Designing a minibinder against a Klebsiella type IV secretion system protein

The target is a type IV secretion system protein from Klebsiella pneumoniae.

Target sequence: KDIQLEQTDEIQNQVSQALGEINSLSNRVALAKDSKESQDLANSIQLKSVMLNTLTTQWEMSVKAADKREKVLEAERVKQWNQQQLNAPTADLNNL

Starting binder sequence: MKAAKKILKIIIKELNETFEAIIKALKRIRRRAEEADEDDDDDDEDEISTLFSILLSAIRALKVRLNALIDFLLFMLEVKQEEQEEEDE

Structure prediction before any mutation:
Amino acid sequence: KDIQLEQTDEIQNQVSQALGEINSLSNRVALAKDSKESQDLANSIQLKSVMLNTLTTQWEMSVKAADKREKVLEAERVKQWNQQQLNAPTADLNNL
Amino acid sequence: MKAAKKILKIIIKELNETFEAIIKALKRIRRRAEEADEDDDDDDEDEISTLFSILLSAIRALKVRLNALIDFLLFMLEVKQEEQEEEDE
Repeated sequence: KDIQLEQTDEIQNQVSQALGEINSLSNRVALAKDSKESQDLANSIQLKSVMLNTLTTQWEMSVKAADKREKVLEAERVKQWNQQQLNAPTADLNNL
Repeated sequence: MKAAKKILKIIIKELNETFEAIIKALKRIRRRAEEADEDDDDDDEDEISTLFSILLSAIRALKVRLNALIDFLLFMLEVKQEEQEEEDE
């Protein structure tokens, strides 16, 4: 029913997965025995961090699009309410 | 709507725990590289310390960004819950 909730679930899973991979890579750096292995693992963490930033941006855009959609729907309700006042057939009876 | 709020709160808590674990691990590695500097002829250790300082900064920024996003989602869900209470009555 709520498109925002479904998109959030998918992105949340991808974010959790990416963070778990970064955590795993970080633990591997602690076991690295030379500086080249440490640099290779750091580069992998950096790449995953860039990917995670992209996911976060996609998530932000999805949330902002849903928020904008709700604001448009609310503005439409206000417009319909204003239109209803202007076109109300019997609302203005003046006997009150 | 209540279920979605509970799920988001659990997820942000788990994400923050994971972020803290990563930050702690990266700080430990950076600290080890700084302590290994006692043989100091060699710039390799300084290079590694700098690399992991950059990674720490990136991870902290991502943590802040994700927390702000999830806080906004929780706010949106609270607004929807208030509208539903008006309808339900």

All structures and binding effects described here are computed predictions, and only experiments could confirm them.

The mutant L66V/L69F is predicted to bind more weakly than the starting design. The binder's Leu66 lies against target Val15, Thr56 and Trp59, and its Leu69 against target Trp59, Glu60 and Val63. Shortening one leucine and enlarging the other may spoil the fit around that tryptophan, but the mutant has no reliable modelled position to inspect. The starting design remains the parent sequence, on which new mutants are built.

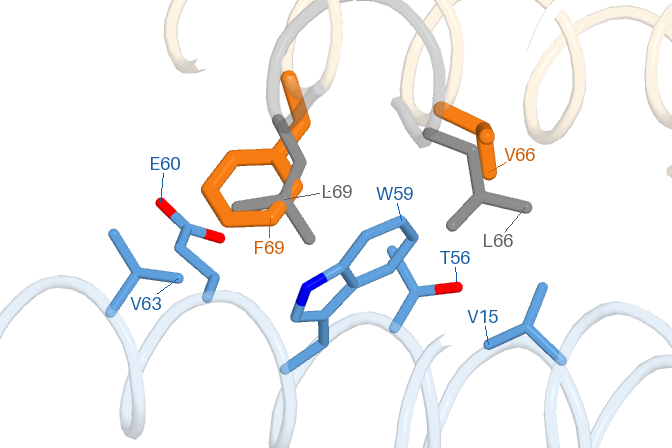
L66V/L69F near target Val15, Trp59 and Val63, with old side chains in gray, new ones in orange and target residues in blue. Dashes in these pictures mark polar contacts in a single prediction; the description keeps to bonds found in a majority of the models.

L66M/L69P scores below the parent sequence and is dropped. Its placement on the target is uncertain, so any explanation rests on chemistry. Methionine is hydrophobic but more flexible than leucine, while proline lacks a backbone hydrogen bond donor and could distort the binder's second helix beside target Trp59.

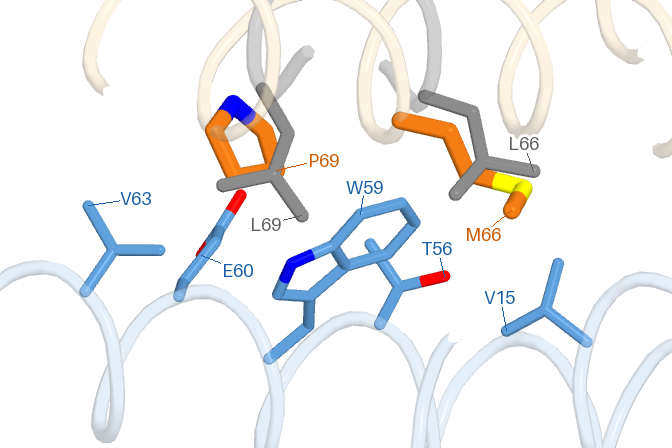
L66M/L69P beside target Val15, Thr56, Trp59 and Val63.

F52L/R65K is expected to be a weaker binder. In the parent sequence, which is retained, Phe52 touches target Val29 and Ala42, while Arg65 hydrogen bonds to target Asn53 and Thr57 and forms a salt bridge with target Glu60. The mutant gives no dependable complex. Lysine keeps the charge but probably cannot serve as many partners as arginine's branched tip, and leucine offers less surface than phenylalanine.

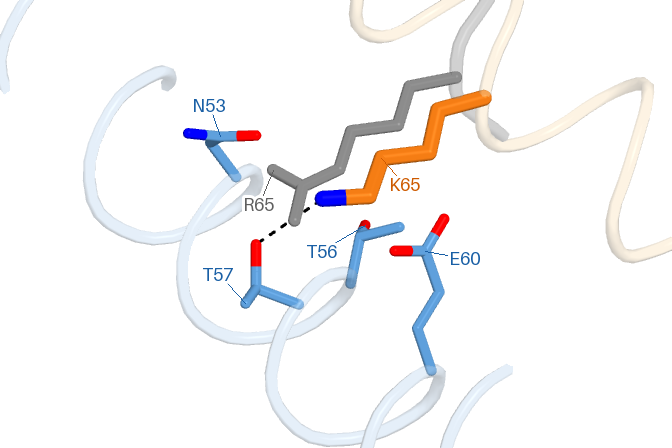
R65K with target Asn53, Thr56, Thr57 and Glu60.

A25N/I48V is predicted to bind more tightly and becomes the parent sequence. Ala25, on the binder's first helix, only grazes target Ser26 and Asn27, whereas the amide of Asn25 hydrogen bonds to both. On the second helix, Val48 keeps the isoleucine's contact with target Ser35 and adds target Gln39. Giving polar target groups a partner is a plausible source of the gain, although either substitution could contribute.

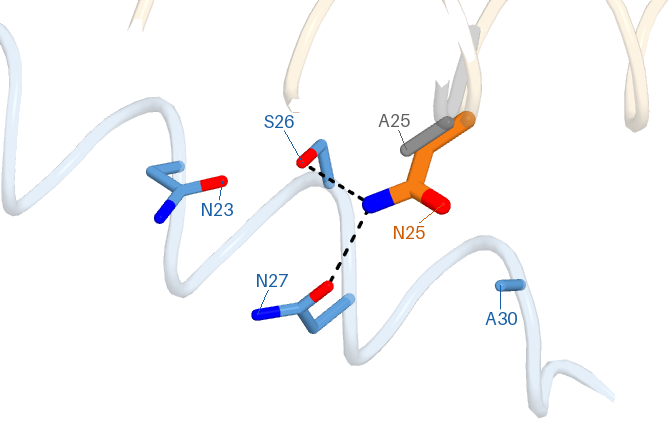
A25N beside target Asn23, Ser26, Asn27 and Ala30.

I29M/F52H scores far below the new parent sequence and is discarded. The binder's Ile29 rests on target Val29 and Ala30, and its Phe52 on target Val29 and Ala42, so together they cover a nonpolar patch. The mutant cannot be placed with confidence. A flexible methionine and a smaller, more polar histidine probably cover this patch less well.

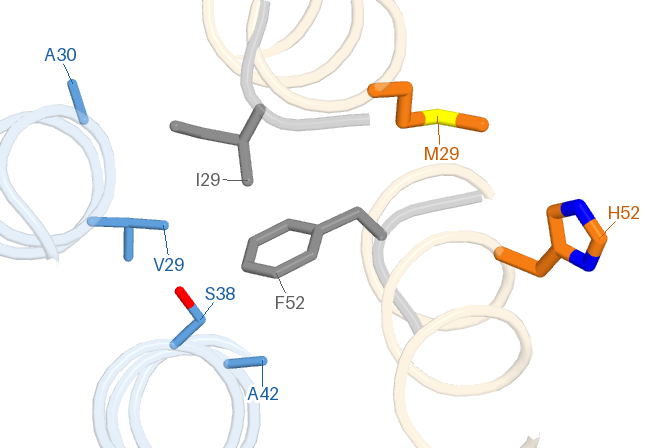
I29M/F52H laid onto the parent sequence's pose, with target Val29, Ala30, Ser38 and Ala42.

N25W/L66F scores about level with the parent sequence and is not adopted. The binder's Trp25 loses the hydrogen bonds to target Ser26 and Asn27 and finds no lasting partner. Its Phe66 meets target Ser49 and Leu52 in place of Val15, Thr56 and Trp59. The binder sits differently in this model, so the result does not show that these large rings fit the original arrangement.

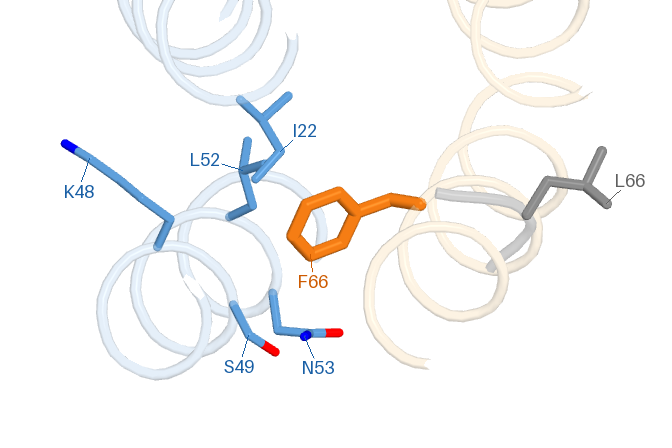
L66F with the old binder laid onto the new pose, near target Ile22, Ser49 and Leu52.

F19A/L73K is expected to be a much weaker binder and is set aside. In the parent sequence, Phe19 contacts target Leu19, and Leu73 contacts target Trp59 and Val63. No trustworthy arrangement emerges for the mutant. Removing a ring from one hydrophobic contact and putting a charge into another could both be costly.

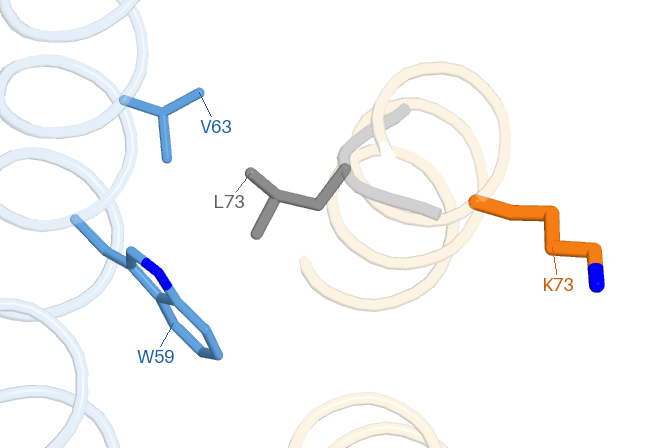
L73K overlaid on the parent sequence's pose, beside target Trp59 and Val63.

A21N/L69R is predicted to bind more weakly, so the parent sequence stands. The binder's Ala21 hardly reaches target Asn23, while Asn21 hydrogen bonds to target Asn23 and Asn27. Binder Arg69 still lies against target Trp59 and Glu60 but loses the leucine's contact with target Val63. Poorer nonpolar packing may outweigh the added hydrogen bonds.

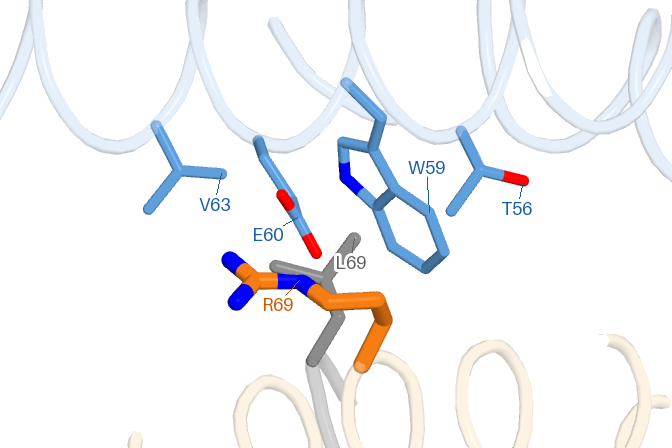
L69R with target Thr56, Trp59, Glu60 and Val63.

F52D/L69W scores far below the parent sequence and is not kept. There is no convincing model of the bound mutant. In the existing arrangement, aspartate would bring a negative charge to target Val29 and Ala42, which cannot compensate it, and tryptophan might crowd the space beside target Trp59 and Val63.

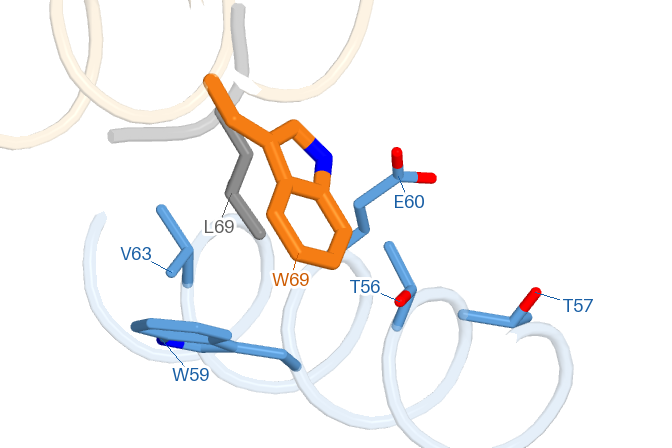
L69W laid onto the parent sequence's pose, near target Trp59, Glu60 and Val63.

A4S/T18S leaves predicted binding about the same, and the parent sequence is unchanged. The binder's Ala4 only brushes target Leu5, and Ser4 has no consistent contact. Binder Thr18 touches target Leu19 and Asn23, of which Ser18 keeps only the leucine. The lost contacts appear to matter little.

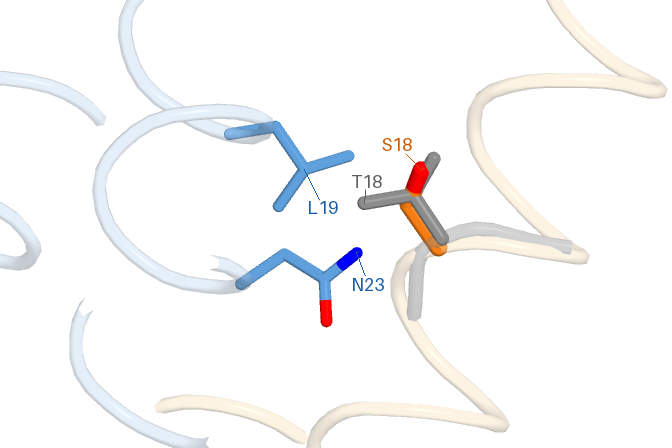
T18S beside target Leu19 and Asn23.

I11L is expected to be a stronger binder and is carried forward. The binder's Ile11 makes only glancing contact with target Gln12 in the parent sequence, whereas Leu11 settles against it. Because this substitution comes alone, the gain can be assigned to it. The two side chains are the same size, which suggests that leucine's branch, farther from the backbone, gives a better fit. Leucine also generally favors helices more.

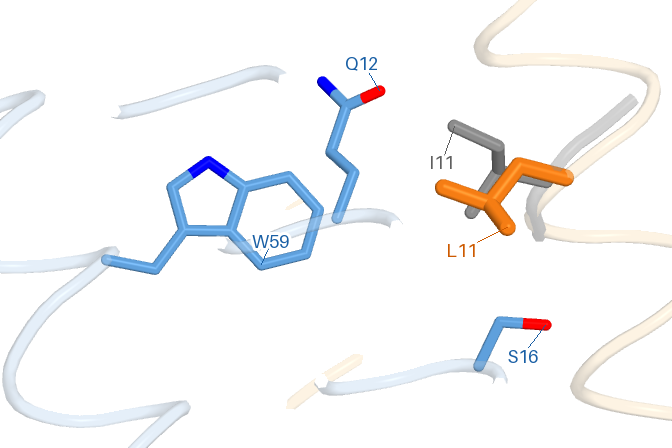
I11L with target Gln12, Ser16 and Trp59.

A21M scores on a par with the parent sequence and is left behind. Like the alanine it replaces, the binder's Met21 only skims target Asn23. Extra nonpolar length seems to offer little opposite this polar residue.

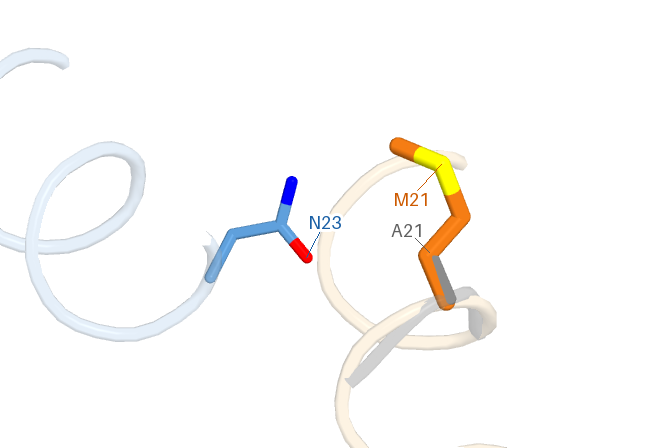
A21M beside target Asn23.

I7K/A21N scores above the parent sequence and replaces it. The binder's Ile7 scarcely meets target Gln12, while Lys7 forms a salt bridge with target Asp9. Binder Asn21 again turns a marginal contact into hydrogen bonds with target Asn23 and Asn27. Elsewhere, binder Leu8 gains contact with target Trp59, and binder Phe52 with target Ser38. The credit cannot be divided between the substitutions, but the result suggests that arginine was the liability in A21N/L69R.

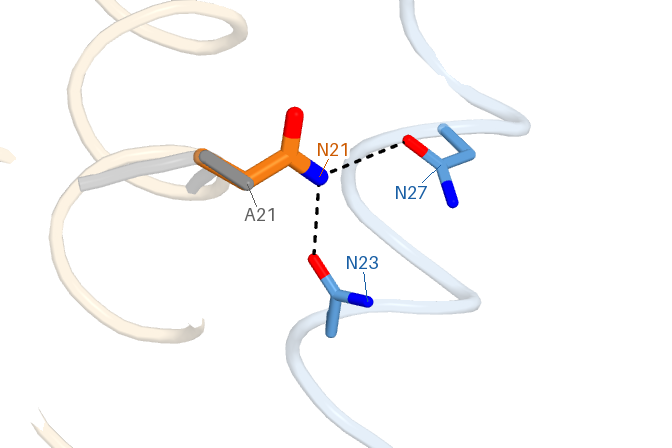
A21N with target Asn23 and Asn27.

T18V/L69R is predicted to bind much more weakly and is rejected. The binder's Val18 keeps the threonine's contacts with target Leu19 and Asn23. Its Arg69 makes a salt bridge with target Glu60 but gives up target Trp59 and Val63, and binder Arg65 loses its hydrogen bond to the backbone of target Asn53. The new charge pair apparently does not repay the lost packing, though valine may also carry a cost.

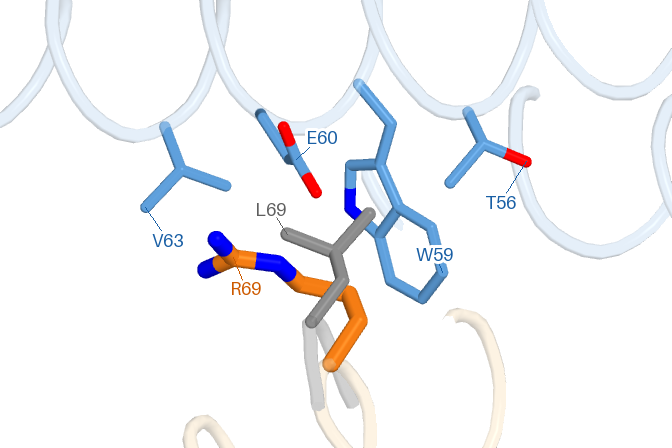
L69R near target Thr56, Trp59, Glu60 and Val63.

L69R/F72H scores below the parent sequence, which stays in place. Here the binder's Arg69 touches target Thr56 and Glu60, again leaving Trp59 and Val63. Binder Phe72 also rests on target Val63, whereas His72 only grazes target Glu60 and Lys64. Every mutant containing L69R loses that position's contact with target Val63 and fares worse, which points toward the arginine without isolating it.

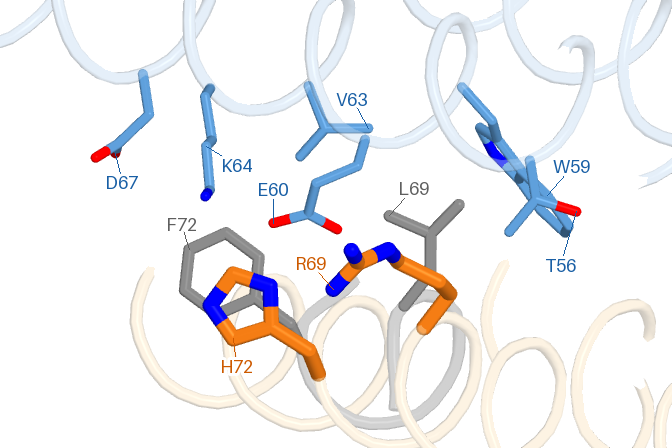
L69R/F72H with target Trp59, Glu60, Val63, Lys64 and Asp67.

E47N/L62E is expected to bind about as well as the parent sequence and is not taken up. Binder position 47 is at the edge of contact with target Gln39 either way. Binder Leu62 lies against target Ser49, Leu52 and Asn53, while Glu62 stays against target Leu52 and hydrogen bonds to target Asn53 and Thr56. Meanwhile, binder Arg65 loses a hydrogen bond to target Asn53, and binder Ile59 gains contact with target Ile22. The gains and losses may simply cancel.

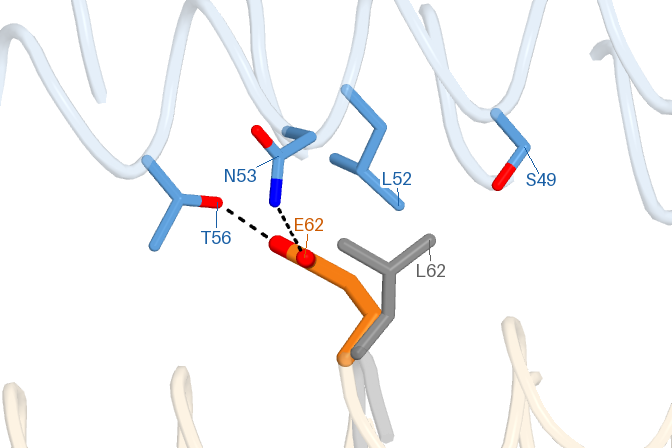
L62E beside target Ser49, Leu52, Asn53 and Thr56.

F72H/M76K is predicted to bind more tightly and is kept. In the parent sequence, Phe72 touches target Val63, and Met76 touches target Val63 and Asp67. Now the binder's His72 hydrogen bonds to target Asp67, and its Lys76 forms salt bridges with target Asp67 and Glu70. Polar partners seem to suit this acidic stretch, even though binder Leu62 and Arg65 lose some contacts. His72 makes no such bond in L69R/F72H, so its role may depend on its neighbors, and neither substitution is tested alone.

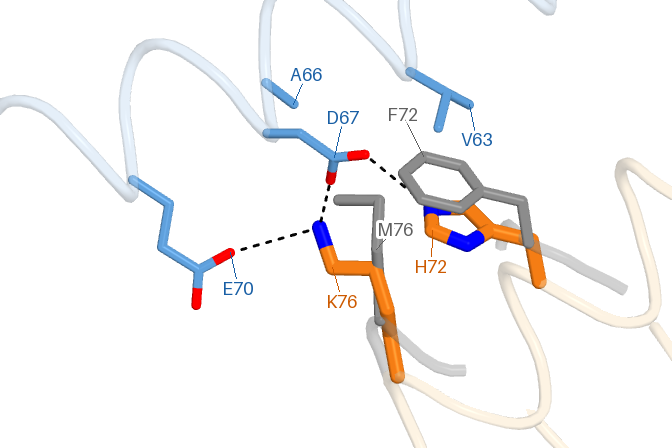
F72H/M76K with target Val63, Ala66, Asp67 and Glu70.

The best design overall carries I7K/I11L/A21N/A25N/I48V/F72H/M76K. It is expected to be a much stronger binder than the starting design, and its interface is modelled with confidence.

Final binder sequence: MKAAKKKLKILIKELNETFENIIKNLKRIRRRAEEADEDDDDDDEDEVSTLFSILLSAIRALKVRLNALIDHLLFKLEVKQEEQEEEDE

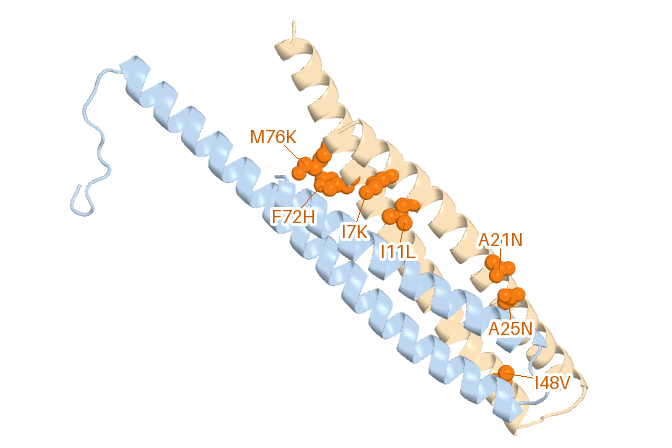
The final complex, with the target in pale blue, the binder in pale orange and side chains that differ from the start as orange spheres.

Against this target, the predictions favor two binder helices that preserve a long hydrophobic contact. Binder Leu66, Leu69, Ile70 and Leu73 gather around target Trp59, with Leu69 and Leu73 also covering target Val63. Binder Ile29, Phe52 and Leu55 cover the patch around target Val29 and Ala42, while binder Leu15, Phe19 and Ile22 meet target Leu19. At binder position 11, leucine is preferred to isoleucine against target Gln12.

Around that core, the predictions favor side chains matched to the target's polar groups. These are asparagines at binder positions 21 and 25 for target Asn23, Ser26 and Asn27, binder Lys7 for target Asp9, binder Arg65 for target Thr57 and Glu60, and binder His72 and Lys76 for the target's acidic Asp67 and Glu70. Most of this evidence comes from paired substitutions, so individual contributions remain inferences.

The predictions argue against polar or charged replacements at binder positions 52, 69 and 73, even where a salt bridge can form, and against proline or a large ring at position 69. They favor adding hydrogen bonds and charge pairs where the binder faces polar or acidic target residues, while leaving the hydrophobic core intact.